Q: What is the target, and where does the binder sit on it?

A: It is a TssQ family T6SS-associated lipoprotein from a Rhodocyclaceae bacterium. The binder, a 119-residue nanobody, is modelled against a patch of helices and adjoining loops. All structures and outcomes here come from computation, with no laboratory measurement behind them.

Q: The target sequence is: MNFRLCRRVGTALIVLLLSACAARQGAAPVVDLGRNWQTAQLALEQGRQRYEQGRFDQAVMWLDEALTLGLRNTEDNVEAHKLAAFIACVQSRPDDCRRHFGELLAIDPDFELARAEVGHPMWGPVFREVKRSATAR

The starting nanobody is: QVQLQESGGGLVQAGGSLRLSCAASGFTISTADLGWYRQAPGKEREFVAWITVGGNTKYADSVKGRFTISRDNAKNTVYLQMNSLKPEDTAVYYCARYNIRRPSGDFYWGQGTQVTVSS

The predicted pose of the binder on its target:
Amino acid sequence: MNFRLCRRVGTALIVLLLSACAARQGAAPVVDLGRNWQTAQLALEQGRQRYEQGRFDQAVMWLDEALTLGLRNTEDNVEAHKLAAFIACVQSRPDDCRRHFGELLAIDPDFELARAEVGHPMWGPVFREVKRSATAR
Amino acid sequence: QVQLQESGGGLVQAGGSLRLSCAASGFTISTADLGWYRQAPGKEREFVAWITVGGNTKYADSVKGRFTISRDNAKNTVYLQMNSLKPEDTAVYYCARYNIRRPSGDFYWGQGTQVTVSS
């Protein structure tokens, strides 16, 4: 499944994926992706901070906000989903945990949990199961 | 300096009970995920029971219904109540801590306490 169809340039259409090429040129009205992106980045920073403080309910709210607004780069999207999955798994919300790992792996199919993370008994098995299912096809 | 000190192991007959304790120092257990692993001679260390910061628990299938993990934040101690013990429960039991507030986390292990279940 290649993105080869985005002739990069050609018809870079307006909608997010379709118009990614057009947003570069500014010839058409560039929608406010930049403002939403900046706000999403601030939300991610808040989510990370709350996570490090152990305020997991607040962290989830901020991480969900960041993902809803739309993060710009792959690494930030992966981090947001990873932290949200960790929280969901330790709060006994396994469907949300699986969903976030699934979204993470759709973005970065080669992603692996860090060595210290993979051993966690609440989310480690869930991640392995989701990754196994994602690669079974 | 983080330390985990297990106690409560010993020799018990099949069908009996033991309560293991894990006294923590150098951190507050309310900030960490904690649990128990065990290692029988010649085998890999295996998961037994886990308790998260929020109090959610998980058990290995082999111990569900027989073992109960709990914590006492005032005593900074985690417990494993082991009932209906079987010879296959014989192992060294290790307390473990995971610092969930760091995205990468880290595991810290106690020295272990021997549990021997005789027939």
């Amino acid at each position: 499944m290649n993105f080869r169809l985005c002739r990069r340039v050609g018809t870079a259409l307006i909608v997010l994926l379709l118009s990614a090429c057009a947003a570069r040129q500014g010839a058409a009205p560039v929608v406010d992706l930049g403002r939403n992106w900046q706000t999403a980045q601030l939300a991610l920073e808040q989510g990370r901070q709350r996570y490090e403080q152990g305020r997991f309910d607040q962290a989830v709210m901020w991480l969900d906000e960041a993902l809803t607004l739309g993060l710009r780069n792959t690494e930030d999207n992966v981090e947001a989903h990873k932290l949200a999955a960790f929280i969901a798994c330790v709060q006994s919300r396994p469907d949300d945990c699986r969903r976030h790992f699934g979204e993470l792996l759709a973005i970065d199919p080669d992603f692996e949990l860090a060595r210290a993370e993979v051993g966690h008994p609440m989310w480690g098995p869930v991640f392995r199961e989701v990754k196994r299912s994602a690669t079974a096809r | 300096q983080v330390q985990l000190q297990e106690s409560g192991g010993g020799l018990v007959q099949a069908g009996g009970s033991l309560r293991l304790s894990c006294a923590a120092s150098g951190f507050t257990i309310s900030t960490a995920d904690l649990g128990w692993y065990r290692q029988a001679p010649g085998k890999e260390r295996e998961f037994v029971a886990w308790i998260t910061v929020g109090g959610n628990t998980k058990y290995a299938d082999s111990v569900k219904g027989r073992f109960t993990i709990s914590r006492d934040n005032a005593k900074n101690t985690v417990y494993l109540q082991m009932n209906s013990l079987k010879p296959e429960d014989t192992a060294v039991y290790y307390c473990a801590r995971y610092n969930i507030r760091r995205p990468s986390g880290d595991f810290y292990w106690g020295q272990g306490t021997q549990v021997t279940v005789s027939s």

With each chain numbered sequentially, not by an antibody scheme, what does the binder swap G105->S do?

A: G105, in CDR3, only grazes target A116. The swap is computed to be favorable and becomes the baseline. Serine also just grazes A116, while elsewhere binder P103 gains contact with target F86 and some contacts fade, including binder T52's hydrogen bond to the target V90 backbone. Replacing flexible glycine may steady the loop.

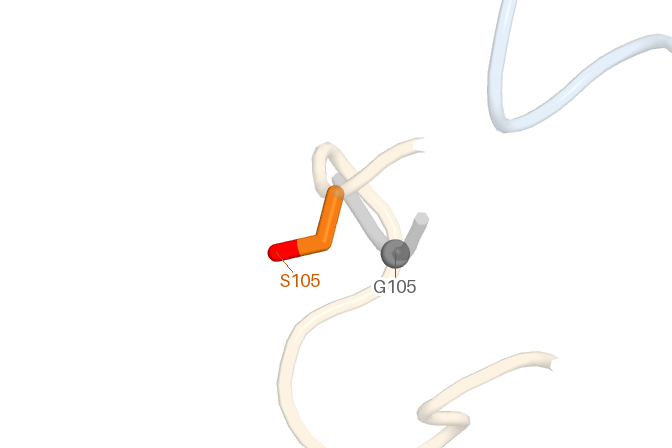
G105->S has no target residue near enough to draw; close-ups show the old side chain in gray, the new in orange and target residues in blue. Dashes in these pictures mark polar contacts in a single prediction; the text goes by what most predictions agree on, which may be fewer bonds.

Q: What about W50->Y?

A: W50, in CDR2, lies against target H120, P121 and M122. The tyrosine variant is a far poorer predicted binder, with no reliable placement on the target. This target loop may need tryptophan's broad ring system.

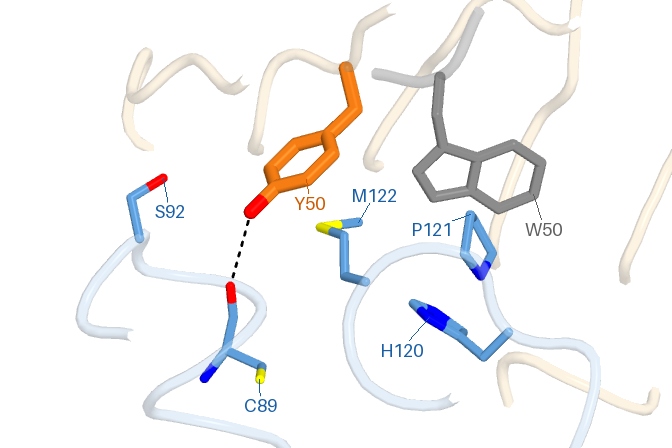
W50->Y is shown with target H120, P121 and M122.

Q: How does Y98->V fare?

A: Y98, in CDR3, rests on target H120 and W123. The swap is predicted to diminish binding sharply. Valine merely brushes target V90, the nanobody shifts, and binder D33 loses its hydrogen bond to target H120. Valine is probably too short to fill the ring's place.

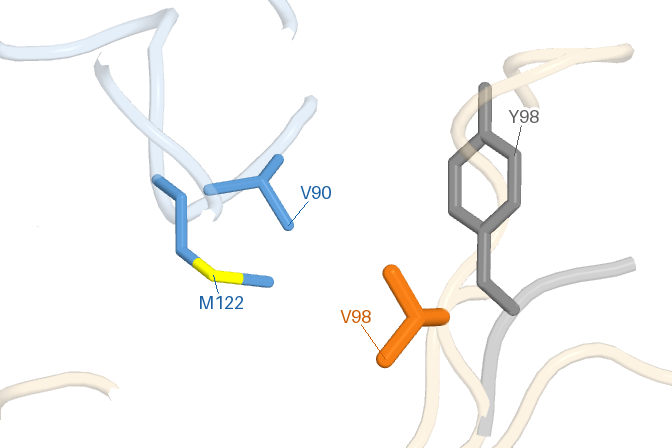
Y98->V is shown with target V90 and M122, the old binder overlaid on the new pose.

Q: And V53->T?

A: V53, in CDR2, has no lasting contact with the target. This step gives a better predicted binder and is carried forward. Threonine lightly touches target F56, which hardly explains the gain; a polar group may simply suit this edge position.

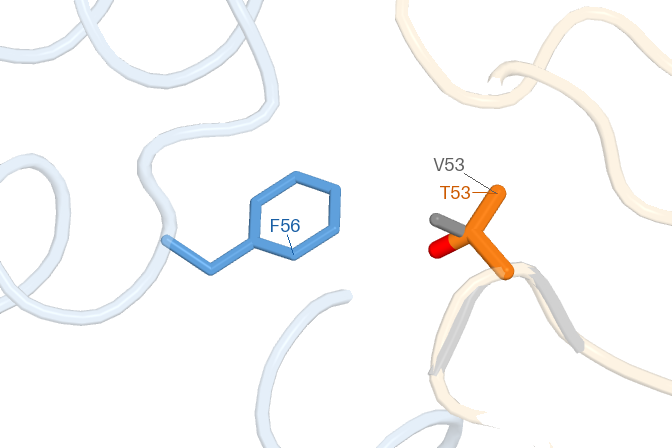
V53->T appears beside target F56.

Q: What happens with R101->I?

A: R101, in CDR3, lies along target E52, Q53 and G54. The swap is computed to be strongly unfavorable, and the complex becomes uncertain. Arginine's reach and positive charge probably suit this polar, partly acidic patch better than a branched hydrocarbon does.

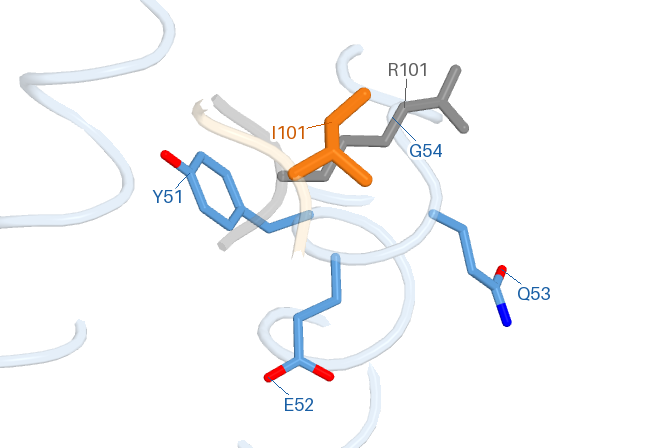
R101->I is shown with target Y51, E52, Q53 and G54.

Q: And its neighbor, I100->G?

A: I100 nestles among target F56, V90 and W123, and its backbone hydrogen-bonds to target Y51. Glycine is predicted to diminish binding greatly. No dependable pose emerges, plausibly because removing the side chain leaves that hydrophobic cluster unfilled and loosens CDR3.

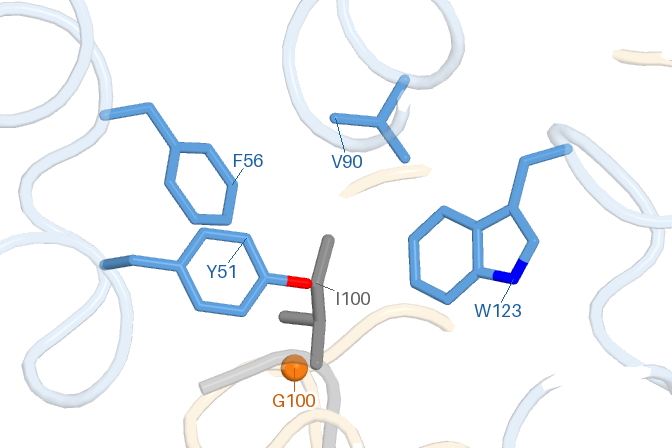
I100->G is shown among target Y51, F56, V90 and W123.

Q: What does F107->R do?

A: F107, in CDR3, covers target G119 and H120. The result is a much poorer predicted binder. Arginine hydrogen-bonds to the G119 backbone and binder P103 reaches target W123, but binder W50 loses contact with H120. The new bond apparently cannot replace the phenyl ring's fit.

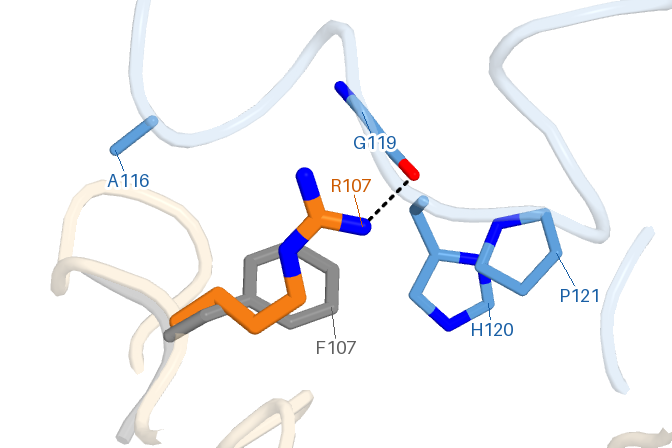
F107->R appears with target A116, G119, H120 and P121.

Q: How about P103->K + S104->W?

A: In CDR3, P103 sits against target Y51 and F86, while S104 skims target A116. Together the swaps are computed to be highly unfavorable, leaving no trustworthy pose. Lost proline rigidity or added bulk could be responsible, and this step cannot separate them.

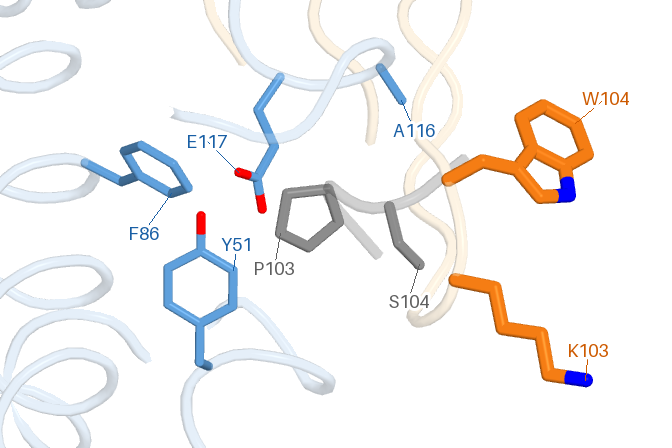
P103->K + S104->W is overlaid on the earlier pose, with target Y51, F86, A116 and E117.

Q: What about F107->Y?

A: The baseline still has phenylalanine against target G119 and H120. Tyrosine is predicted to diminish binding steeply, and the nanobody can no longer be placed reliably. Taken with arginine, this suggests the position tolerates extra length or polarity badly, even a single hydroxyl.

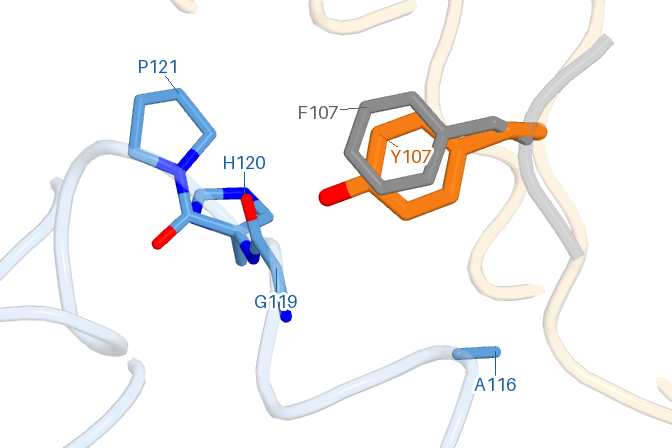
F107->Y is shown with target A116, G119, H120 and P121.

Q: And W50->M?

A: W50 spans target H120, P121 and M122. Methionine makes a far poorer predicted binder. It touches the same residues, but the pose moves: binder Y98 trades its contacts with target A116 and W123 for P121, and binder N56 loses its hydrogen bond to target S92. As with tyrosine, a smaller side chain seems unable to hold the arrangement that tryptophan supports.

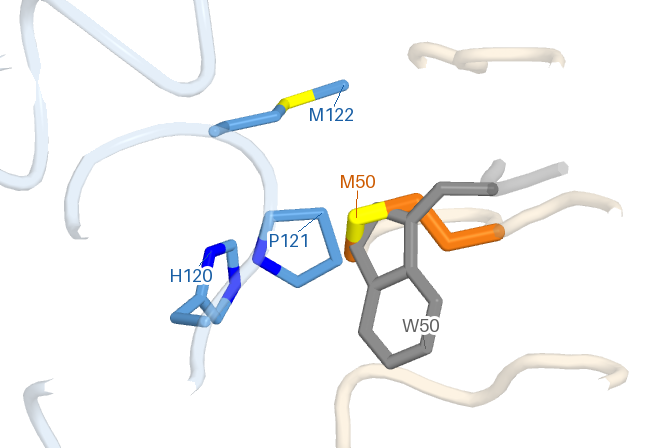
W50->M appears against target H120, P121 and M122.

Q: What comes of S104->D?

A: S104 makes only glancing contact with target A116. The swap is computed to be very unfavorable. Aspartate keeps that light touch, so the contacts do not explain the drop. Repulsion from nearby target E117 is one possibility.

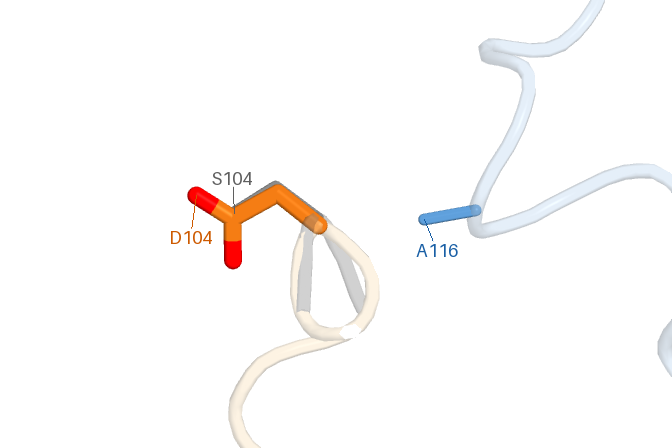
S104->D is shown beside target A116.

Q: How does A32->Y + G54->F fare?

A: Neither binder A32, in CDR1, nor binder G54, in CDR2, touches the target consistently. The pair is predicted to boost binding, and both swaps join the baseline. Y32 still makes no steady contact, whereas F54 settles onto target F56, V90 and Q91. Among other adjustments, binder T52 regains its hydrogen bond to the V90 backbone and binder F107 loses contact with target H120. Added hydrophobic packing is a plausible reason, though neither swap is assessed alone.

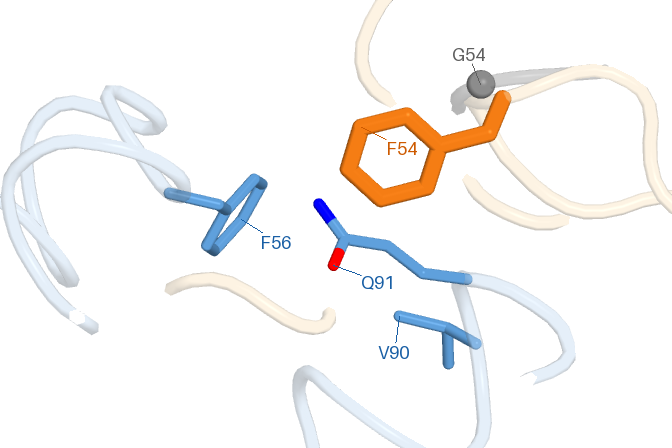
G54->F is shown with target F56, V90 and Q91.

Q: What does D33->N do?

A: D33, in CDR1, hydrogen-bonds to target H120. The asparagine variant is a much poorer predicted binder, without a well-defined pose. Since the side chains are similar in size, the histidine probably favors the negatively charged carboxylate.

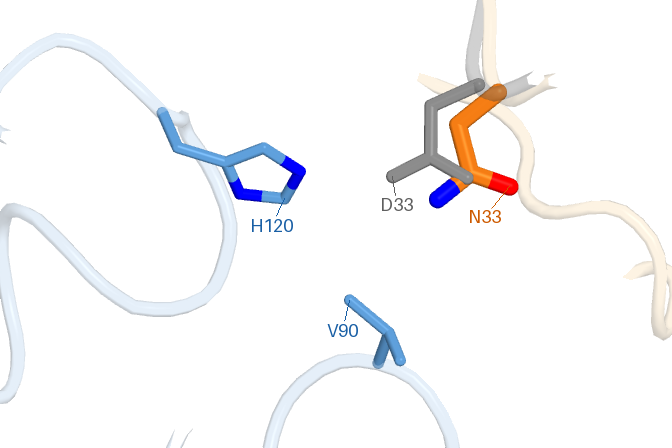
D33->N is overlaid on the earlier pose, with target V90 and H120.

Q: And S105->R?

A: S105 just brushes target A116. The swap is computed to be roughly neutral, so the baseline keeps serine. Arginine touches A116 just as lightly, and binder N56 loses its packing against target S92. Perhaps having a side chain here matters more than its identity.

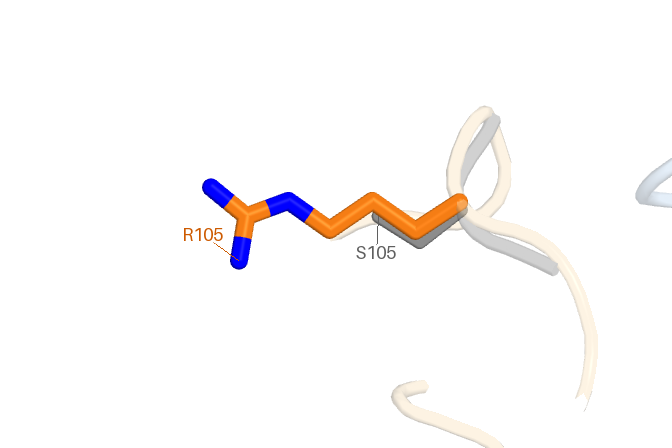
S105->R is shown with no target residue near enough to draw.

Q: What about R101->P?

A: R101 now rests against target E52, G54 and F56. Proline is predicted to diminish binding severely, and no convincing pose results. Like isoleucine, it lacks arginine's length and charge, the likely shared problem; it may also distort the backbone beside binder I100.

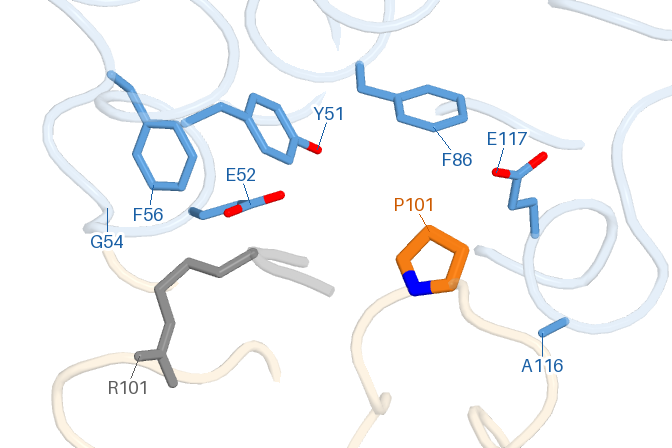
R101->P is overlaid on the earlier pose, with target residues including Y51, E52, G54 and F56.

Q: Which design ranks best overall?

A: The one carrying A32->Y + V53->T + G54->F + G105->S. It is a far better predicted binder than the start, with a confidently modelled interface.

Its sequence is: QVQLQESGGGLVQAGGSLRLSCAASGFTISTYDLGWYRQAPGKEREFVAWITTFGNTKYADSVKGRFTISRDNAKNTVYLQMNSLKPEDTAVYYCARYNIRRPSSDFYWGQGTQVTVSS

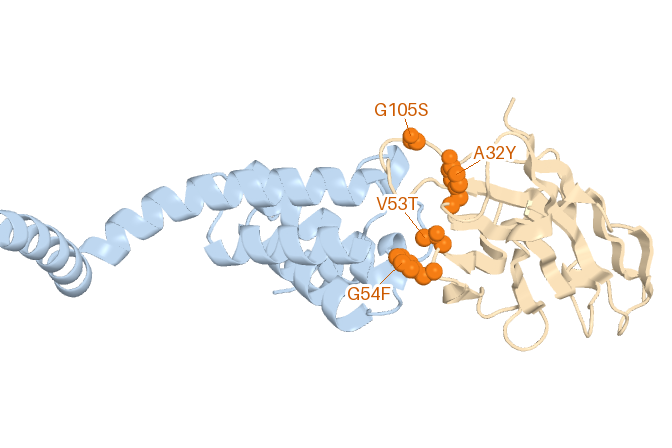
The whole final complex shows the target in pale blue, the binder in pale orange and the side chains that differ from the start as orange spheres.

Q: What does this target want from a binder?

A: Around target G119 to W123, the predictions favor an acidic D33 paired with target H120, and the binder aromatics W50, Y98 and F107. Around target F56 and V90, they favor a hydrophobic I100, with a long, positive R101 reaching toward target E52. Binder F54 extends that packing and is favored together with Y32, while T53 and S105 help at the margins.

Other modelled contacts are never varied: binder F47 and K58 meet target P121, binder T52 and N56 hydrogen-bond to the target V90 backbone, and binder D106 forms a salt bridge with target R115.

On the binder, the predictions argue against shrinking W50, Y98 or I100, neutralizing D33 or R101, placing aspartate at 104, or combining K103 with W104. Even conservative-looking swaps such as D33->N and F107->Y carry a large predicted cost.